Side-chain replacements in a minibinder against a bacterial DUF2200 family protein

Target sequence: MAGHRIFGTPFASIYPHYVAKAERKGQRREDVDLVVCWLTGYDAAGLERALTTEVDLETFFAEAPAVTPYATQITGLICGVRVEEVEDPLMQQIRWMDKLVDEVARGKKLGSVLRGDDVDAARVRAGLPAGTPSVGSRA

Starting binder, 67 residues: GLKFDYEAVLAEAKDDFELNDKEMAKFKEFVENYPEKQGKTPKTAEDRMMAFMEAVIDYSKILAAAQ

The predicted pose of the binder on its target:
């Protein structure tokens, strides 16, 4: 029953690592924010509150307003495991977040990162600045 | 189920942190010793994955402080 130590780790202690990873590869912090908000249903204000209150990962996901219905389409290798094979639900949510940030850092098209969801609508729901127009990448 | 691919995570970290071979050797030593420093002996693939992620987060903080 005792949770894994990462469950008690503040989201605020992981977030700078995500931003640094993306920025080392020339990607924007705003796109890291986009995928975290998209996954969890937090908007920009909710994300900022999670950072300033230093909520742990267990609470961060437990209080997530709406985990995306696209989440089960997040598959593949991250952190040495296949995300779809992770059995613990909280661990899987953490790996989903890790996977999405990794895809942003690698420069994958945001429409693909969001598994075909509407990128512009996701920015609006999150209260994030409009990104580069994706008219040519909409199908 | 769950399988932990150690070689894959080493390759991911080398790319993520842009490590040369010398830095990679130090990184491997850091991550392999990390569970013992925490008083742990991870046995399952899930525990090994978690120990590696915790080590990577701390390594990222160390790099940021050195910049």
């Amino acid at each position: 029953m005792a949770g894994h130590r990462i469950f008690g780790t503040p989201f605020a202690s992981i977030y700078p690592h995500y931003v640094a990873k993306a920025e080392r590869k020339g990607q924007r912090r705003e796109d890291v924010d986009l995928v975290v908000c998209w996954l969890t249903g937090y908007d920009a204000a909710g994300l900022e509150r999670a950072l300033t209150t230093e909520v742990d990962l267990e609470t961060f996901f437990a209080e997530a307003p709406a985990v995306t219905p696209y989440a089960t389409q997040i598959t593949g290798l991250i952190c040495g495991v296949r995300v779809e094979e992770v059995e613990d639900p909280l661990m899987q949510q953490i790996r989903w977040m890790d996977k999405l940030v990794d895809e942003v850092a690698r420069g994958k098209k945001l429409g693909s990162v969001l598994r075909g969801d509407d990128v512009d609508a996701a920015r609006v729901r999150a209260g994030l600045p409009a990104g580069t127009p994706s008219v040519g990448s909409r199908a | 189920g769950l399988k932990f691919d150690y070689e894959a995570v080493l390759a991911e970290a080398k790319d993520d942190f842009e490590l040369n071979d010398k830095e990679m050797a130090k990184f491997k030593e850091f991550v392999e010793n990390y569970p013992e420093k925490q008083g742990k002996t991870p046995k399952t693939a899930e525990d090994r994955m978690m120990a590696f992620m915790e080590a990577v987060i701390d390594y990222s903080k160390i790099l940021a402080a050195a910049q």

All structures here were modelled, and every effect on binding is a prediction drawn from them, not a measurement.

The site combined nonpolar target residues (I6, I14, M91), a loop carrying C79, G80 and V81, and a basic cluster (K21, R24, K25, R106). In the starting model, the binder's third helix lay against the nonpolar group and target H17. Its N-terminal segment followed the target loop, its first helix ran from that loop to the basic cluster, and binder K40 sat beside target R5. Each round altered the reference, meaning the best binder up to that point.

1. E18->P ranked lower than the starting design. The glutamate, in a loop just after the first helix, had only grazed target R24 and K25, and the proline variant could not be placed reliably. So little contact hardly explains the loss; proline may have restricted the backbone at the helix exit.

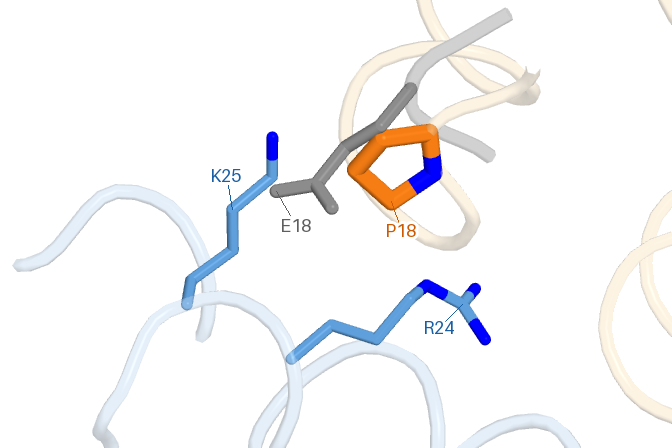
E18->P overlaid on the earlier pose near target R24 and K25, with the old side chain gray, the new one orange and target residues blue. These views use one predicted model apiece and draw its polar contacts as dashes; some don't hold up in repeat predictions, and the text doesn't count them.

2. With G1->I + E46->R, predicted affinity decreased sharply. Binder G1 had brushed target E85, while E46, in the third helix, had no consistent partner. The variant gave no dependable pose, and neither the sparse contacts nor the paired design revealed which replacement was responsible.

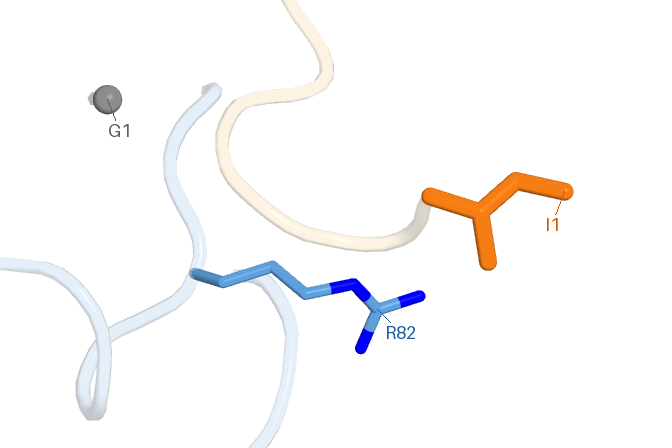
G1->I near target R82, superimposed on the earlier pose.

3. E12->Y was predicted to be harmful. From the first helix, the glutamate had hydrogen-bonded to the backbone of target C79; with tyrosine, the binder's placement became uncertain. A bulky ring was probably a poor substitute for a flexible polar side chain reaching toward the main chain.

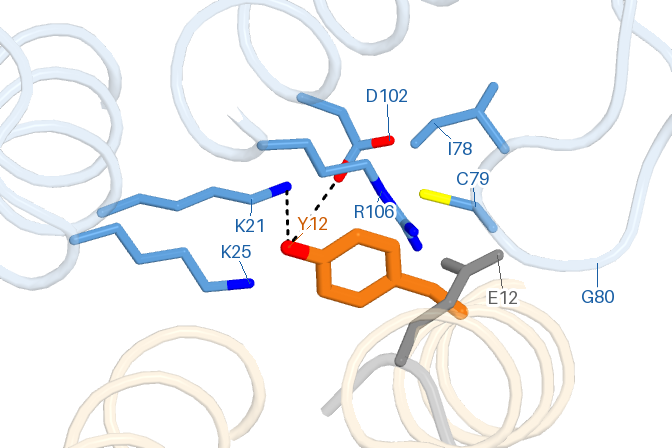
E12->Y among target K21, K25, C79, D102 and R106.

4. K40->E left predicted affinity about the same, so the starting design remained the reference. The loop lysine had rested against target R5, bringing two positive charges together. Glutamate kept the packing and formed a salt bridge, yet gained nothing, suggesting that charge mattered little at this position.

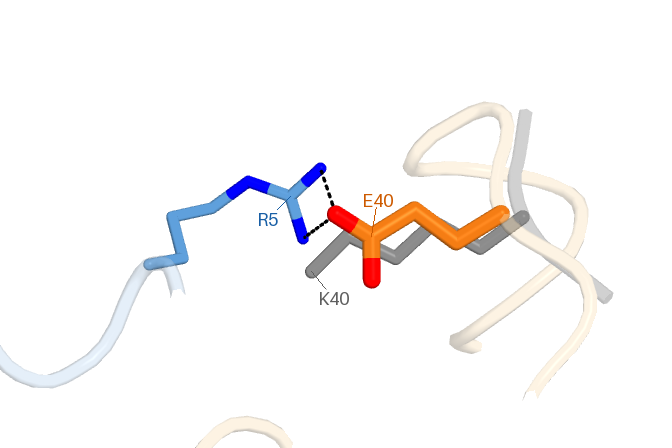
K40->E beside target R5.

5. A64->L gave a better predicted binder and became the reference. Alanine, near the end of the third helix, had made no lasting contact, whereas leucine reached target P16. Binder F17 also gained packing against target H17, and binder K61 against target S13. The longer nonpolar side chain seemed to extend the interface along the helix.

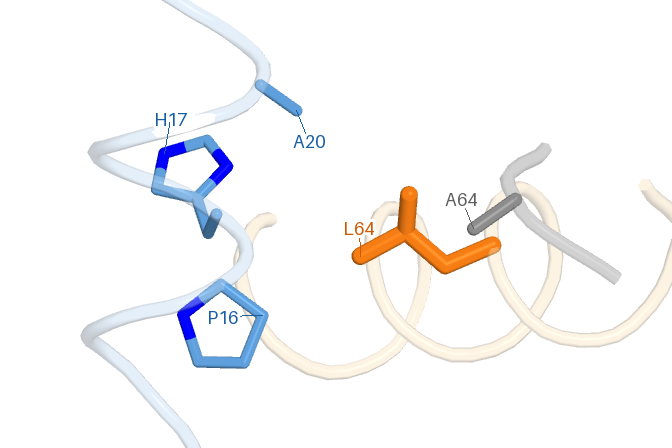
A64->L with target P16, H17 and A20.

6. The modelled interaction got stronger with K40->M, which was carried forward. In this reference K40 no longer held a steady contact. Methionine lay against target R5, and binder E54 gained a salt bridge to the same arginine. Since glutamate at position 40 had made no difference, the benefit plausibly came from placing a flexible, nonpolar chain along R5, although the two were tried in different backgrounds.

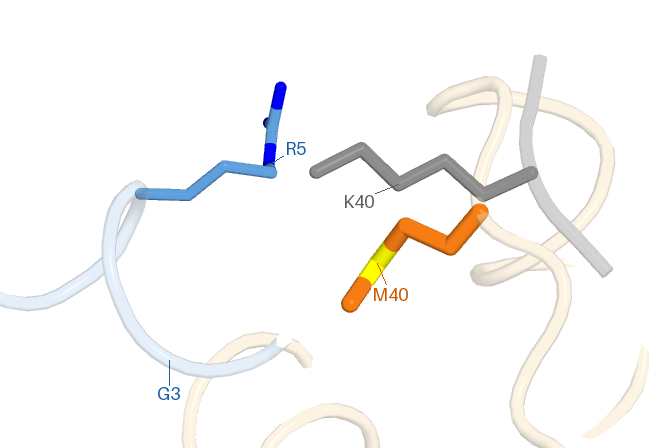
K40->M near target G3 and R5.

7. Q38->W was predicted to be harmless but no improvement, and was not kept. This second-helix position exchanged a hydrogen bond to target R5 for packing against it. Elsewhere, binder D15 paired with target R106, and binder E54 hydrogen-bonded to the backbone of target I6. These gains may simply have offset the lost bond.

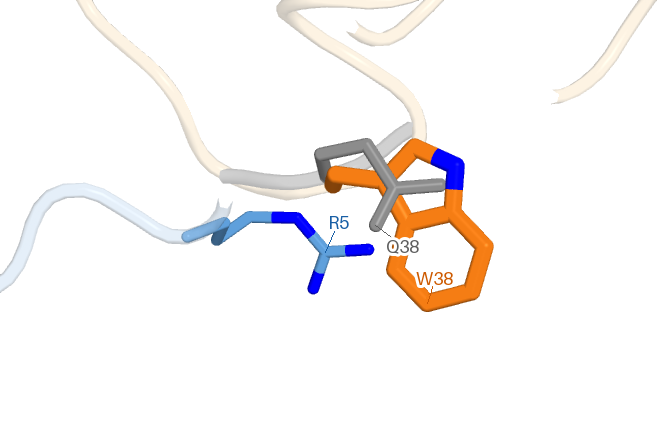
Q38->W next to target R5.

8. D16->L made a far poorer predicted binder. The first-helix aspartate had packed against target K21, formed a salt bridge with it and shared a backbone hydrogen bond with target R24, despite lying near the like-charged target D102. No convincing pose emerged with leucine, probably because it could not compensate the charge of K21.

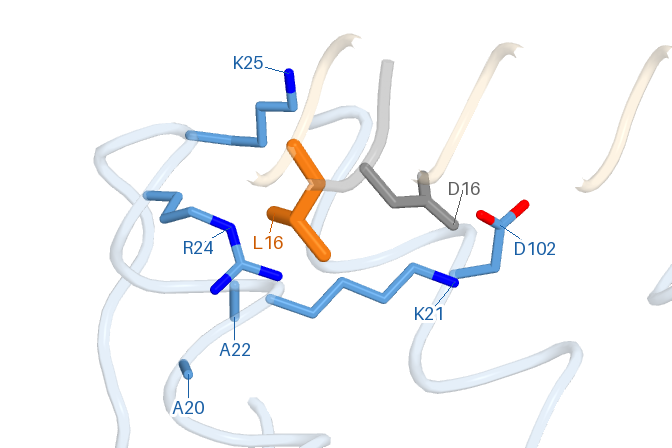
D16->L laid onto the earlier pose, with target K21, R24, K25 and D102.

9. Predicted affinity decreased with L64->H. Leucine's contact with target P16 disappeared, and histidine found no regular partner. Its flat, more polar ring apparently suited the nonpolar face of that proline less well.

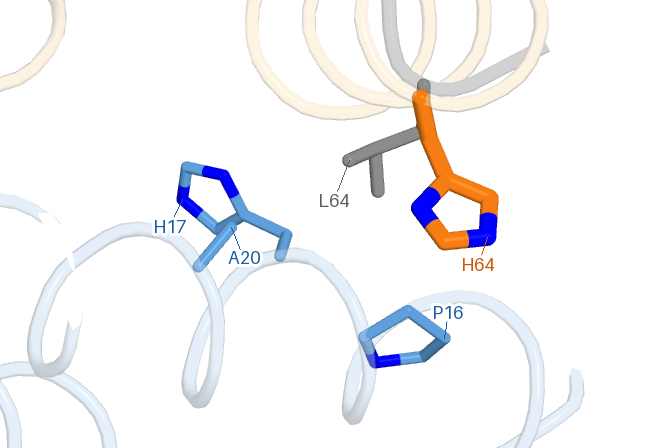
L64->H opposite target P16, H17 and A20.

10. I57->F ranked level with the reference, and isoleucine stayed. Both side chains reached target I14 from the third helix, and phenylalanine also met target H17, as did binder K61 and L64. However, binder F17 lost its contact with that histidine, and binder M49 came away from target V81 and M91. The larger ring seemed to redistribute packing without improving it.

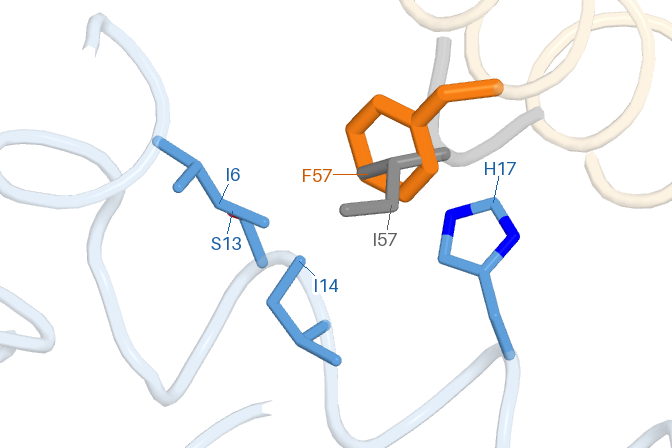
I57->F surrounded by target I6, S13, I14 and H17.

11. D15->L + F17->G made the modelled interaction much weaker. Binder D15 had held target K25 through a salt bridge and a backbone hydrogen bond, and F17 had leaned on target H17. The variant had no well-defined placement. Loss of the charge pair, loss of the ring or glycine's tendency to loosen a helix could each have contributed.

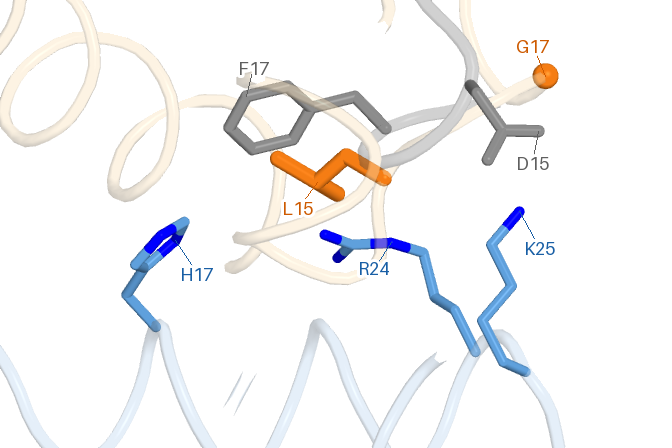
D15->L + F17->G superimposed on the earlier pose, near target H17, R24 and K25.

12. L64->V ranked lower. Valine lost the contact with target P16, although binder V9 gained packing against target G80 and binder D15 a salt bridge to target R106. Taken with alanine and histidine, this suggested that position 64 needed both nonpolar character and leucine's reach.

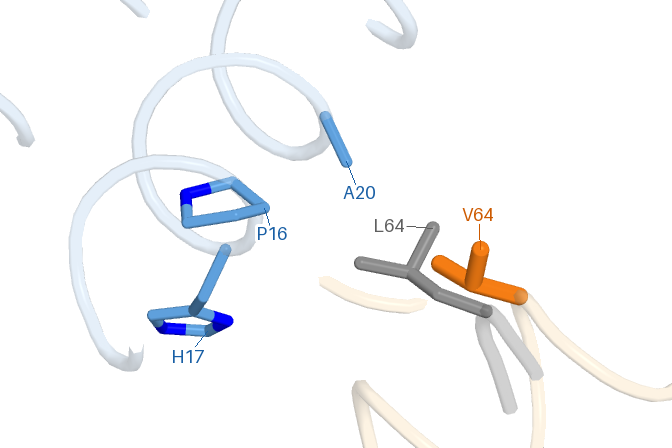
L64->V facing target P16, H17 and A20.

13. L2->Y produced a poorer predicted binder. In the N-terminal loop, leucine had nestled against target V81 and E85, whereas tyrosine only skimmed these and target V86 and E87. The backbone hydrogen bond between binder D5 and target G80 was lost, as was the contact of binder M49 with target M91. The larger ring may have lifted the segment off the target loop.

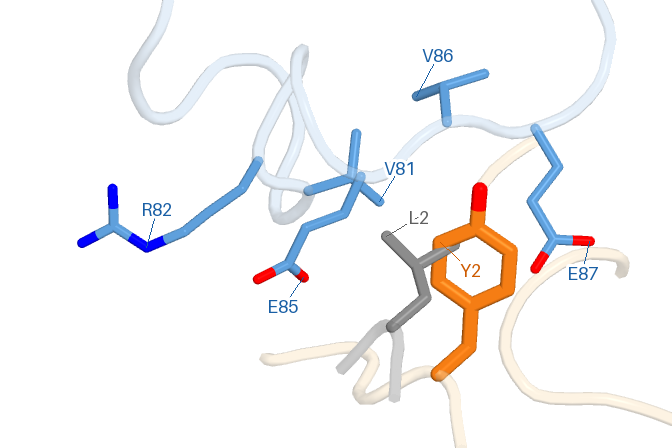
L2->Y alongside target V81, R82, E85, V86 and E87.

14. E54->L increased predicted affinity and gave the new reference. The third-helix glutamate had packed against target R5 and formed a salt bridge with it. Leucine gave up the bridge, kept the packing and also reached target I6. Binder Q38 gained a backbone hydrogen bond with target R5, and binder M53 a contact with target M91. Nonpolar coverage here appeared to be worth more than the charge pair.

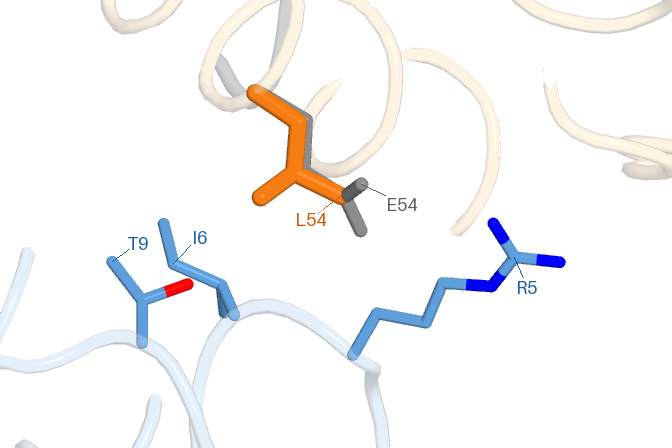
E54->L with target R5, I6 and T9.

15. D16->E was predicted to be harmful. Glutamate retained the packing and salt bridge with target K21 and the backbone hydrogen bond with target R24. It even added a hydrogen bond to target H17 and avoided the close approach to target D102. The contacts therefore did not explain the result.

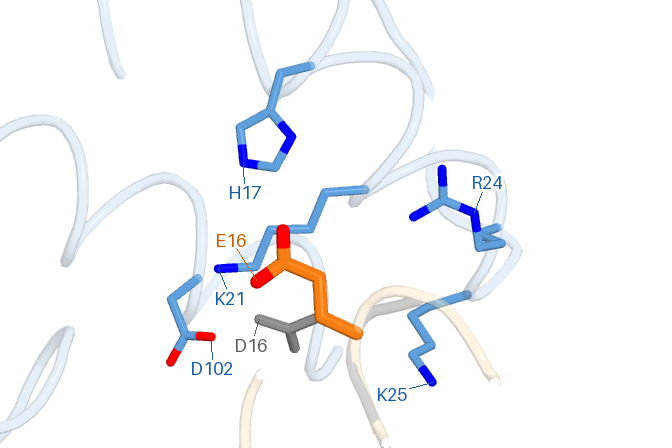
D16->E among target H17, K21, R24, K25 and D102.

16. E12->Q + D15->H was predicted to be helpful, and both replacements were kept. Glutamine preserved the hydrogen bond to the backbone of target C79 and added one to target D102. Histidine lost the salt bridge to target K25 but kept the backbone hydrogen bond and lay against target K25 and R106. Binder M50 also picked up target R5. An amide can donate a hydrogen bond to aspartate, which may have helped, but neither replacement was tried alone.

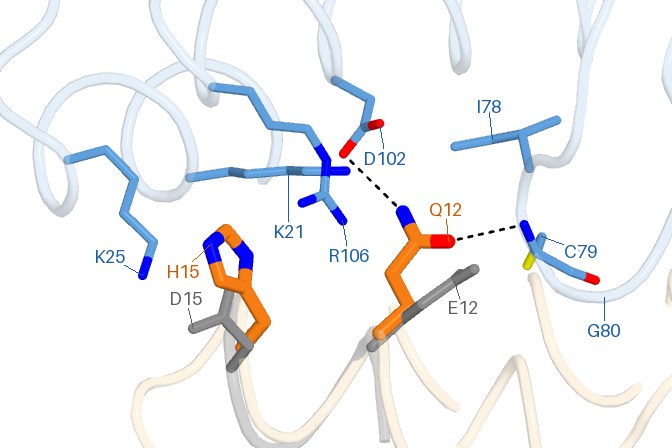
E12->Q + D15->H near target K25, C79, D102 and R106.

The best design carried E12->Q + D15->H + K40->M + E54->L + A64->L. It ranked far higher than the start, and its interface was predicted with confidence.

Final binder: GLKFDYEAVLAQAKHDFELNDKEMAKFKEFVENYPEKQGMTPKTAEDRMMAFMLAVIDYSKILLAAQ

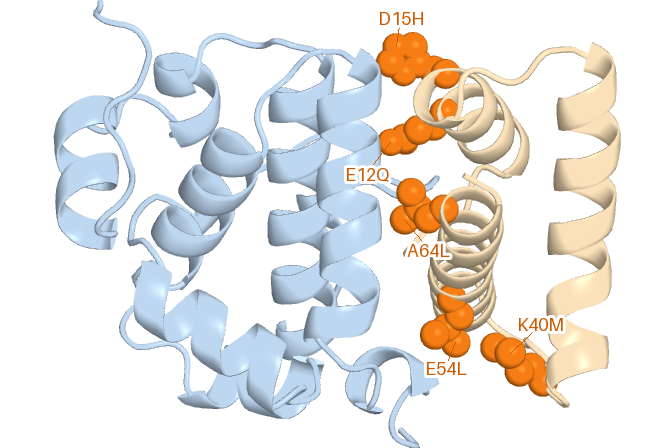
The final complex, with the target pale blue, the binder pale orange and the side chains that differ from the start as orange spheres.

The predictions favored a largely nonpolar face on the binder's third helix. Binder M49, M50, M53 and I57 together covered target I6, I14, V81, M91 and R95, though those methionines were never varied, and binder S60 hydrogen-bonded to target H17. Leucine at binder position 64 extended this face to target P16 and A20, and outranked alanine, valine and histidine. Around target R5, the models preferred methionine at binder position 40 and leucine at 54, with no evident need for a salt bridge.

On the first helix, the predictions favored polar side chains: aspartate at 16 facing target K21, and glutamine at 12 together with histidine at 15, reaching target C79, D102, K25 and R106. At the N-terminus they favored leucine at 2, with the binder D5 backbone bonded to target G80. The changes to avoid, by these models, were tyrosine at 2 or 12, leucine or even glutamate at 16, proline at 18, and the combinations G1->I + E46->R and D15->L + F17->G.